Interviewer: The target is glucosamine 6-phosphate N-acetyltransferase from Anaeramoeba flamelloides, possibly a single domain of it: MEIELKWIDTEEPLFEQVKTHRWINLLQPLGMPFDYIEGPNDRHPNSFHLVALRDDKVVGSCSLISVEGSDRAKFYQMSVKKEFRGKGIGKKILLEVISTLKEKKKIKTKNKLFEKKINVLFCNGIQFAIRFYERLNFKKVGEMFVQGGYEHYKMEYDLNL

The starting binder is a nanobody, numbered sequentially along its chain: QVQLVESGGGLVQAGGSLRLSCAASGRTSSIQVIGWFRQAPGKEREIVGAINLDDGGTYYADSVRGRVTISRDYAQNTVYLQMNSLKPEDTAVYYCAAGKDNSWYLVREPKNYDYWGQGTQVTVSS

Co-folded model of the target and the binder:
């Protein structure tokens, strides 16, 4: 199975496919509002979107924002197309994010460049995805909380391990 | 217990600028969002904008988009609202508020916020 990983920004046409992908494979199944397909973070100068492609179609995505004034980055809206689940695509996406940040690689898109030292990668992990993150050596931090009607834990990865 | 203190309000001529500050103290570790609200006489309290304390993402109401900026000084636990090109209709009491849920579709709702400052008056003269 040939999967291409590509960093994009929101000014690239492929981002429209990312929004459709988010709706179908993440947001609609969770009963989330349609307007959540694009949030305030997506167009932030410090935001970048990693896309998994097969035959030029989005089969997975994850978004990353570098937190202003800190050494932390958050990933969010992680999803894999239903037909492609269980095939390691989510792992491939997250390992690429980790590798990029850990090795201090530049993130370059058509319109943006990011190169900043990040020490902690985190997300607000929905309860049913916690084991997936734990298998990738993320750790739960703090207590369970409810966000958007679902149970979550903050999940952190120390990039200096 | 979280305490929020606004400052920086006052009288300004139309077209002018003001910067409001919101200093947070107390048990702030559970706070995930700071919102700026305003209430004009005879009107309901409305969102101006919000900042997600997890990731620094910002939201702005359409009525102020392009004229306001929210920023933070994480070291001093302070959030700022910079307002430019002020209009008489911006006259209101401005409140900062702190909440535990930073879901962006909830940040517009006053009920999402558990702690409120006392407010600071902004008056824009014509």
């Amino acid at each position: 199975m040939e999967i291409e990983l590509k960093w994009i920004d929101t000014e690239e046409p492929l981002f429209e496919q990312v929004k459709t992908h988010r709706w179908i494979n993440l947001l609609q199944p969770l009963g989330m509002p349609f307007d959540y397909i694009e949030g305030p973070n997506d167009r932030h100068p410090n935001s970048f979107h990693l896309v998994a492609l097969r035959d030029d179609k989005v089969v997975g995505s994850c978004s990353l924002i570098s937190v202003e004034g800190s050494d932390r980055a958050k990933f969010y809206q992680m999803s894999v197309k239903k037909e492609f689940r269980g095939k390691g695509i989510g792992k491939k996406i997250l390992l690429e994010v980790i590798s990029t940040l850990k090795e201090k690689k530049k993130i370059k898109t058509k319109n943006k460049l990011f190169e900043k030292k990040i020490n902690v990668l985190f997300c607000n992990g929905i309860q049913f995805a916690i084991r997936f993150y734990e298998r990738l050596n993320f750790k739960k931090v703090g207590e369970m909380f409810v966000q958007g009607g679902y149970e979550h834990y903050k999940m952190e990865y120390d990039l200096n391990l | 217990q979280v305490q929020l203190v606004e400052s920086g309000g006052g009288l300004v001529q139309a077209g002018g600028s003001l910067r409001l500050s919101c200093a947070a103290s107390g048990r702030t570790s559970s706070i995930q969002v700071i919102g700026w609200f305003r209430q004009a006489p005879g009107k309901e309290r409305e969102i101006v904008g919000a900042i997600n304390l997890d990731d620094g993402g910002t939201y702005y109401a359409d009525s102020v988009r392009g004229r306001v900026t929210i920023s933070r000084d994480y070291a001093q636990n302070t959030v700022y609202l910079q307002m430019n090109s002020l209009k008489p209709e911006d006259t209101a009491v401005y409140y900062c508020a702190a909440g535990k849920d930073n879901s962006w579709y909830l940040v517009r709702e006053p009920k999402n916020y558990d702690y409120w400052g006392q407010g600071t008056q902004v008056t824009v003269s014509s």

How does it sit?

Designer: It leans on its CDR2 and CDR3 loops. In CDR2, Asp54 and Asp55 form salt bridges with the target's Lys74, and Asp54 also reaches Lys154. In CDR3, Asp101 and Asn102 meet the target's Gln147, while Trp104 and Tyr105 lie around the target's helical Tyr36. All these structures and binding effects are computed rather than measured, and may be mistaken.

Interviewer: Binder Leu106 in CDR3 has no steady target contact. What's the verdict on Leu106 to Val?

Designer: Neutral. Predicted binding is about unchanged. Valine makes no steady contact either, and although Trp104 gains a backbone hydrogen bond to the target's Tyr36, the starting design remains the baseline.

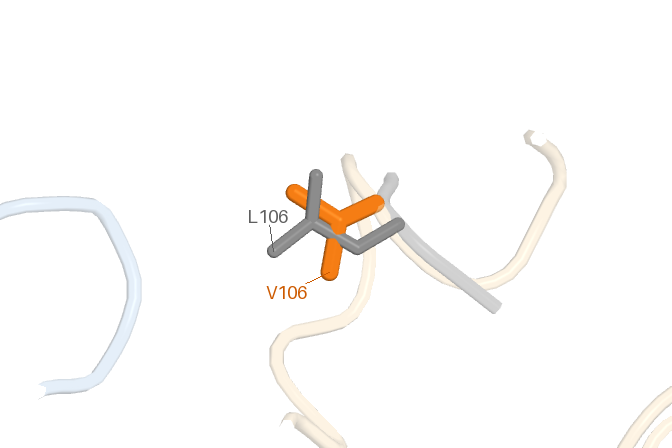
Leu106 to Val, with the old side chain gray and the new one orange; target residues, blue in these close-ups, are too distant to appear. The close-ups each come from a single predicted structure, whose polar contacts are dashed; the description keeps to bonds found in a majority of the models.

Interviewer: Binder Asp54 pairs with the target's Lys74 and Lys154, packs against Phe122 and hydrogen-bonds to Asn124. Asp101 rests on Gln147. Does Asp54 to Asn with Asp101 to Ser retain less affinity than the baseline?

Designer: Yes, far less is predicted, and no reliable pose emerges. Asparagine lacks the charge that attracts lysines, which may matter, but either substitution could be responsible.

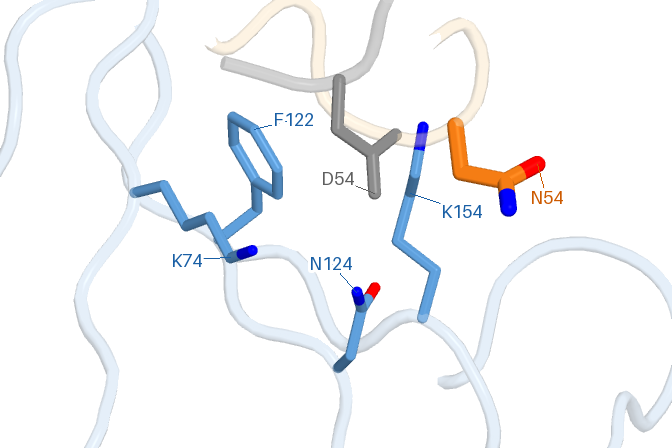
Asp54 to Asn, with target Lys74, Phe122, Asn124 and Lys154.

Interviewer: Binder Gln32 in CDR1 has no lasting hold on the target. Is Gln32 to Asn a gain or a loss?

Designer: Seemingly a wash in the model. The shorter amide finds no partner either, and Trp104 loses its packing on the target's Asp35 at no evident cost. The baseline stays.

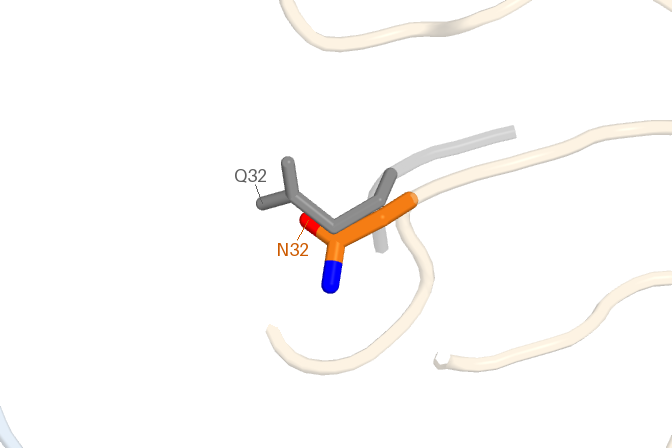
Gln32 to Asn, with no target residue near enough to draw.

Interviewer: Binder Trp104 covers the target's Asp35, Tyr36, Gly39 and Pro40. What's the verdict on Trp104 to His, together with Asp54 to Tyr at the lysine pair?

Designer: Unfavourable, with much weaker predicted binding and no trustworthy placement. Histidine offers less packing surface and tyrosine cannot form salt bridges, though this variant can't separate those effects.

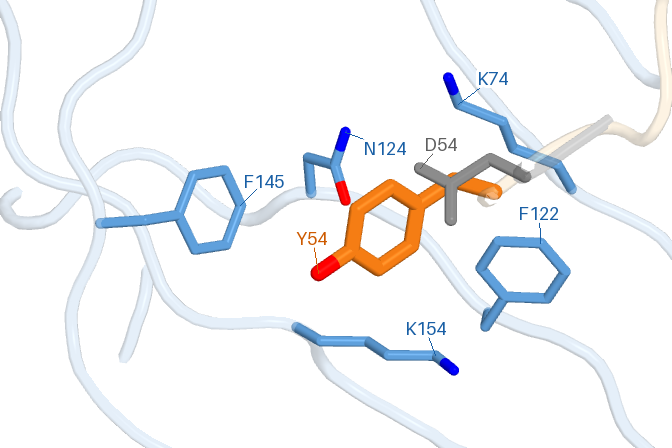
Asp54 to Tyr, with target Lys74, Phe122, Asn124, Phe145 and Lys154.

Interviewer: Binder Tyr105 packs against the target's Met32, Pro33 and Tyr36. Does Tyr105 to Val, with the lysine-facing Asp54 to Asn, retain less affinity?

Designer: Yes, the prediction falls sharply, and the pose is uncertain. Valine may be too short to cover that patch, but the missing charge could equally explain it.

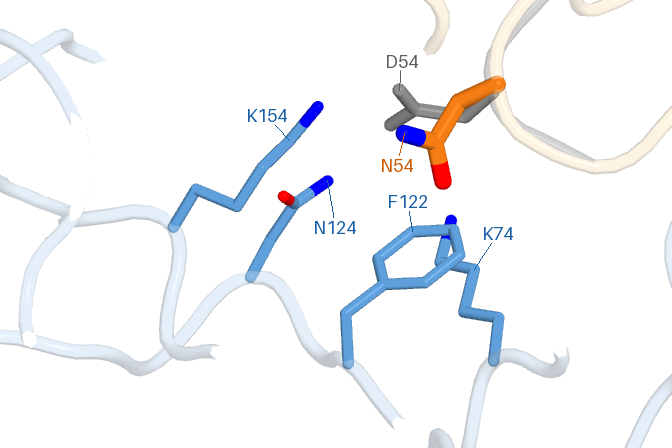
Asp54 to Asn, laid onto the earlier design's pose, with target Lys74, Phe122, Asn124 and Lys154.

Interviewer: And Asp54 to Tyr alone, where the aspartate meets those target lysines, Phe122 and Asn124? Gain or loss?

Designer: A large predicted loss, with no dependable pose. This substitution is damaging by itself, probably because a bulky, neutral ring suits the site poorly compared with a compact acid.

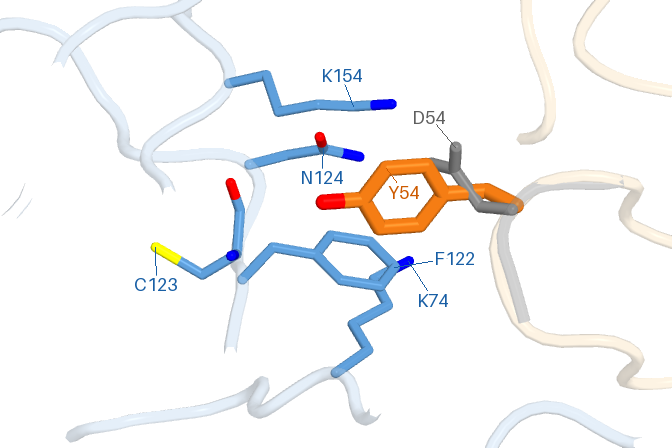
Asp54 to Tyr, laid onto the earlier design's pose, with target Lys74, Phe122, Cys123, Asn124 and Lys154.

Interviewer: Binder Gly57 in CDR2 just grazes the target's Asn41. What's the verdict on Gly57 to Gln?

Designer: Unfavourable: modelled binding weakens, and the placement is doubtful. There may be no room for a side chain, or the loop may need a backbone shape that glycine adopts easily.

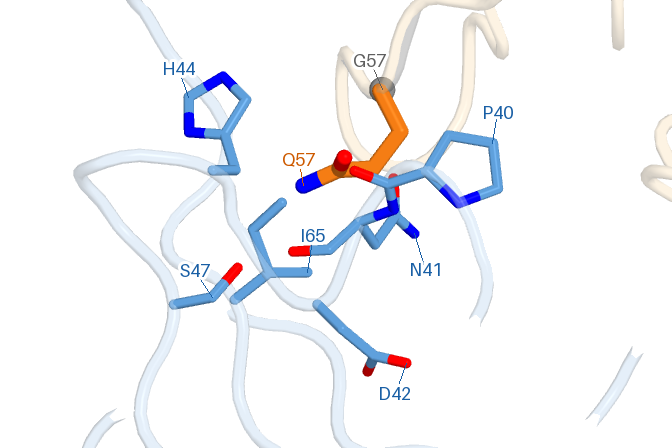
Gly57 to Gln, laid onto the earlier design's pose, with nearby target residues including Pro40, Asn41 and Asp42.

Interviewer: Binder Gly56 has no steady contact, and Ser103 brushes the target's Gln147 and Gly148. Does Gly56 to Asn with Ser103 to Ala retain less affinity?

Designer: No, it is predicted to hold more, and becomes the baseline. Asn56 packs on the target's Val67 and hydrogen-bonds to the backbone of Glu68. Ala103 lightly touches Gln147, while Asp54 loses its packing on Phe122. Reaching another target loop plausibly helps, but the credit can't be divided from this variant.

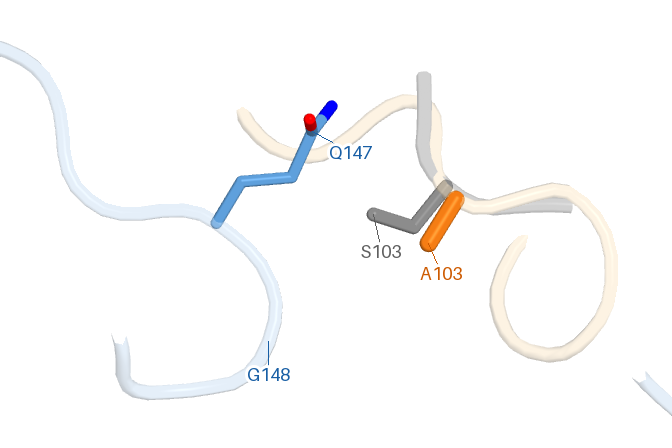
Ser103 to Ala, with target Gln147 and Gly148.

Interviewer: In this baseline, binder Gln32 still has no partner, and Asn102 only skims the target's Gln147. Is Gln32 to Met with Asn102 to Ser a gain or a loss?

Designer: A predicted gain, and both are carried forward. Ser102 hydrogen-bonds to Gln147, and Met32 makes light contact with the target's Phe145 and Gln147. A short hydroxyl may fit better against that strand, and methionine suits an aromatic neighbour; either could be contributing.

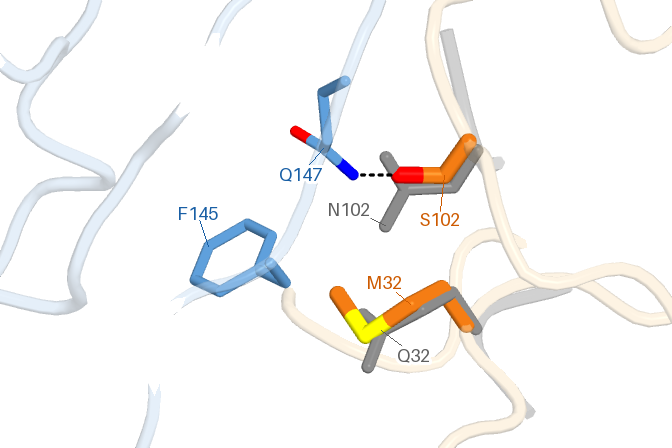
Asn102 to Ser and Gln32 to Met, with target Phe145 and Gln147.

Interviewer: Binder Asp54 holds the target's Lys74, Lys154 and Asn124, while Tyr105 now rests on the target's Met32 and Tyr36. What's the verdict on Asp54 to Glu with Tyr105 to Phe?

Designer: Neutral in the prediction, so the baseline stands. Glu54 keeps Lys74 and Asn124, drops Lys154 and packs on Phe122. Phe105 keeps the tyrosine's contacts and adds Pro33 and Gly148. Elsewhere, binder Asn56 and Tyr59 lose their packing on Val67 and Pro40, respectively. Preserving an acid and a ring may be enough, although opposing effects could be cancelling.

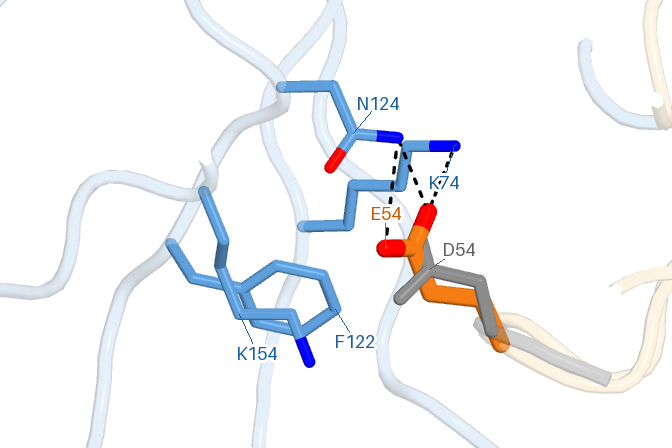
Asp54 to Glu, with target Lys74, Phe122, Asn124 and Lys154.

Interviewer: Binder Asn56 meets the target's Val67 and Glu68, and Ser102 bonds to Gln147. Does Asn56 to Ser with Ser102 to Glu retain less affinity?

Designer: Yes, much less by the prediction, with no convincing pose. Serine might fall short of the Glu68 backbone, or glutamate might crowd the strand around Gln147.

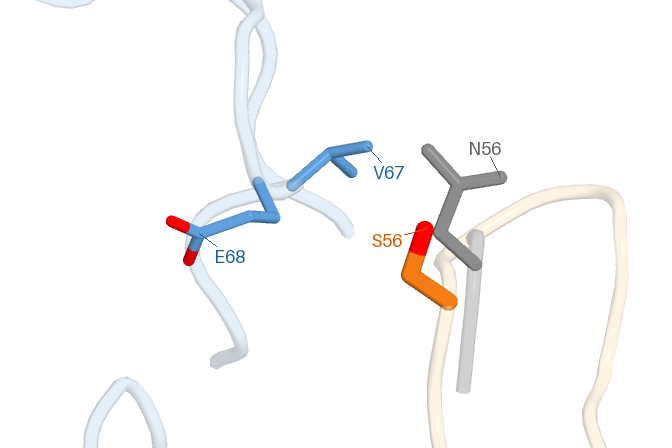
Asn56 to Ser, with target Val67 and Glu68.

Interviewer: Binder Asp101 packs on the target's Gln147 and now hydrogen-bonds to the Gly148 backbone. Is Asp101 to Ser alone a gain or a loss?

Designer: A heavy loss in the model. Serine scarcely reaches Gln147, the bond to Gly148 disappears, and binder Tyr59 comes off Pro40. It seems too small to replace what aspartate provides.

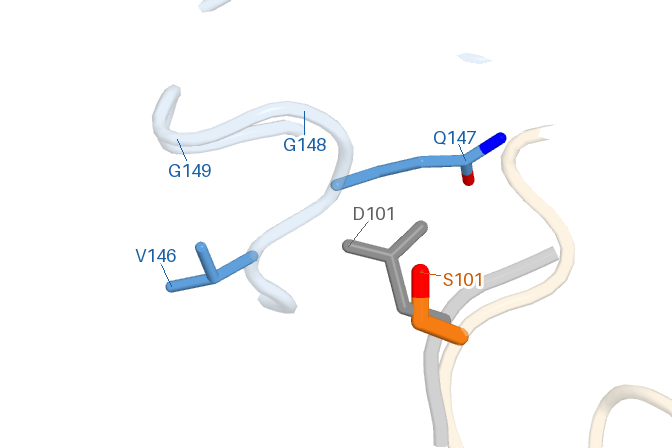
Asp101 to Ser, with target Val146, Gln147, Gly148 and Gly149.

Interviewer: At that same spot beside Gln147 and Gly148, what's the verdict on Asp101 to Trp?

Designer: Favourable: predicted binding improves, making this the baseline. Tryptophan itself only brushes the target's Phe145, Val146 and Gln147. However, binder Met32 now packs on Phe145, and Ser102 gains hydrogen bonds to Asn124 and, through its own backbone, to Gln147. The charge is evidently dispensable, and I infer that the large ring helps seat its neighbours.

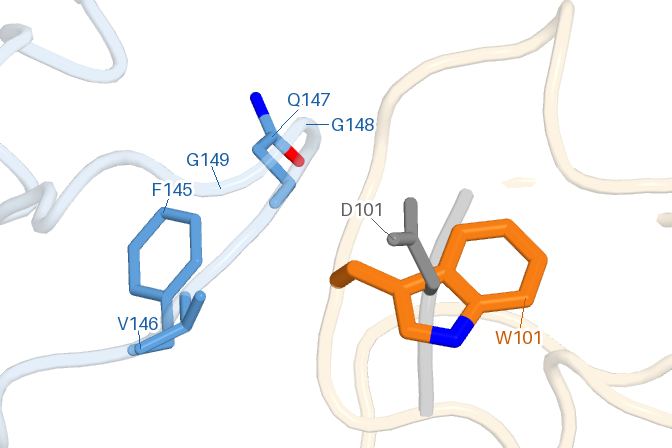
Asp101 to Trp, with the target stretch from Phe145 to Gly149.

Interviewer: Binder Tyr105 lies on the target's Met32, Pro33 and Tyr36, and Arg108 in CDR3 has a salt bridge with Asp35. Does Tyr105 to Leu with Arg108 to Lys retain less affinity?

Designer: Yes, far less is expected. Leucine keeps Pro33 and Tyr36 but misses the target's Met32, and lysine makes no steady contact despite its positive charge. The ring's breadth, arginine's reach or both may matter.

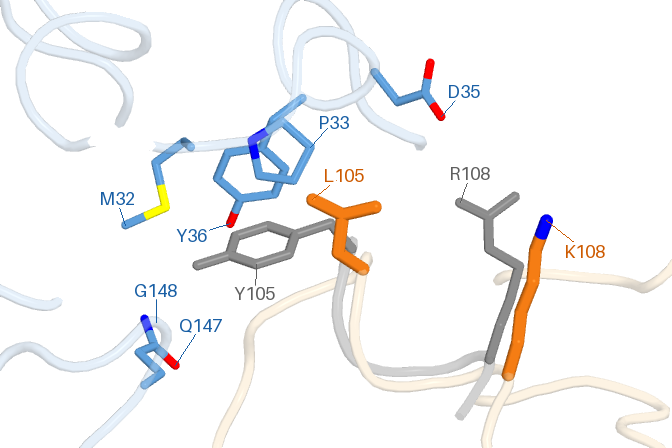
Tyr105 to Leu and Arg108 to Lys, with target residues including Met32, Pro33, Asp35 and Tyr36.

Interviewer: Binder Met32 sits against the target's Phe145, and Trp104 spans Asp35, Tyr36, Gly39 and Pro40. Is Met32 to Ala with Trp104 to Arg a gain or a loss?

Designer: A large computed loss, without a settled pose. Alanine probably can't reach Phe145, and flexible, charged arginine is a poor match for a broad ring. Their separate costs are unknown.

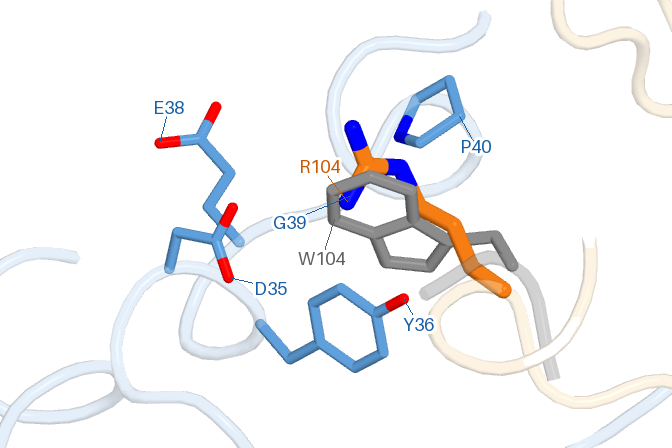
Trp104 to Arg, with target Asp35, Tyr36, Glu38, Gly39 and Pro40.

Interviewer: Binder Ala103 now hydrogen-bonds through its backbone to the target's Gln147. What's the verdict on returning Ala103 to Ser?

Designer: Unfavourable, with weaker predicted binding. Serine keeps that bond and adds a side-chain bond to Gln147, so the contacts don't explain the decline. Still, this isolates alanine as the preferred residue in the current baseline.

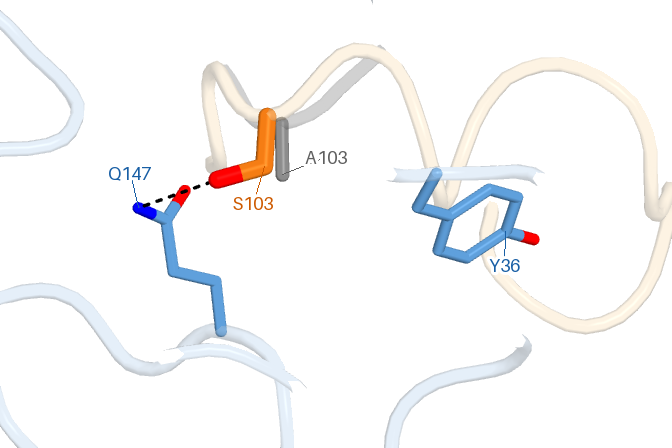
Ala103 to Ser, with target Tyr36 and Gln147.

Interviewer: Binder Ser102 bonds to the target's Asn124 and Gln147, while Tyr105 covers the target's Met32, Pro33 and Tyr36. Does Ser102 to Tyr with Tyr105 to Val retain less affinity?

Designer: Yes, predicted affinity drops steeply, and no credible pose is found. Tyrosine may overfill the serine's site, while valine may leave the hydrophobic patch uncovered. Neither is tested alone.

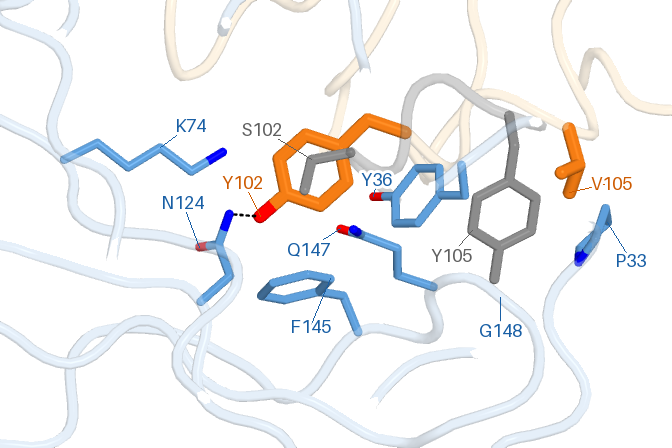
Tyr105 to Val and Ser102 to Tyr, with target residues including Pro33, Tyr36, Asn124 and Gln147.

Interviewer: With binder Ala103's backbone bonded to the target's Gln147, is Ala103 to His a gain or a loss?

Designer: A large predicted loss. The backbone bond survives, but Arg108 loses its salt bridge with the target's Asp35. Since serine also does worse, the position seems to prefer a small, nonpolar side chain, and histidine may displace the loop.

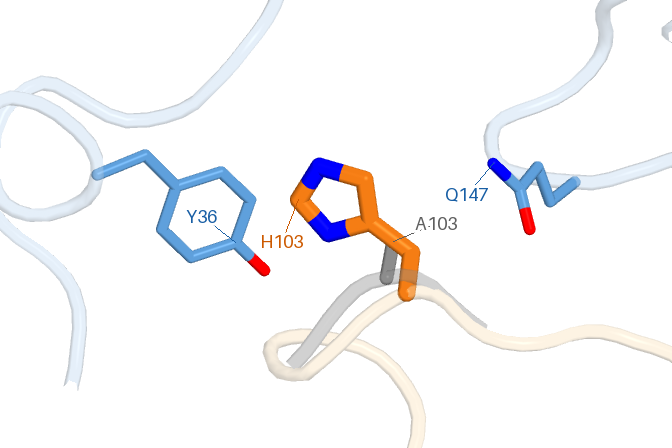
Ala103 to His, with target Tyr36 and Gln147.

Interviewer: Which design comes out best overall?

Designer: The one carrying Gln32 to Met, Gly56 to Asn, Asp101 to Trp, Asn102 to Ser and Ser103 to Ala. Its predicted binding is far better than the start's, with moderate confidence in the interface.

Its sequence is: QVQLVESGGGLVQAGGSLRLSCAASGRTSSIMVIGWFRQAPGKEREIVGAINLDDNGTYYADSVRGRVTISRDYAQNTVYLQMNSLKPEDTAVYYCAAGKWSAWYLVREPKNYDYWGQGTQVTVSS

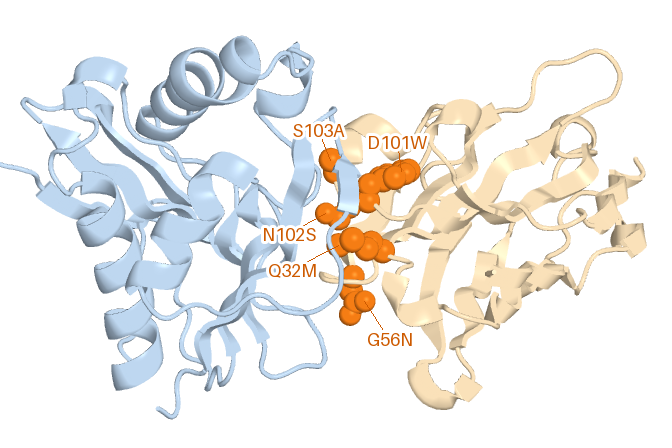
The whole final complex, with the target pale blue, the binder pale orange and the side chains that differ from the start as orange spheres.

Interviewer: So what does this target want from a binder?

Designer: In CDR2, the predictions favour acids at binder positions 54 and 55 facing the target's Lys74, though 55 is never varied. They also favour asparagine at 56, reaching the Glu68 backbone, and glycine at 57.

Along the target's Phe145 to Gln147 strand, they favour methionine at binder position 32, tryptophan at 101, a small hydrogen-bonding serine at 102 and alanine at 103. Around the target's Tyr36, they favour broad aromatic rings at 104 and 105, with Arg108 reaching Asp35. The preferences at 32, 56, 102, 104, 105 and 108 rest largely on paired substitutions, so they are less certain.

The clearest things to avoid are tyrosine at 54, glutamine at 57, serine at 101, and serine or histidine at 103. An extra hydrogen bond doesn't guarantee better predicted binding, and a residue with only light contacts can still improve it.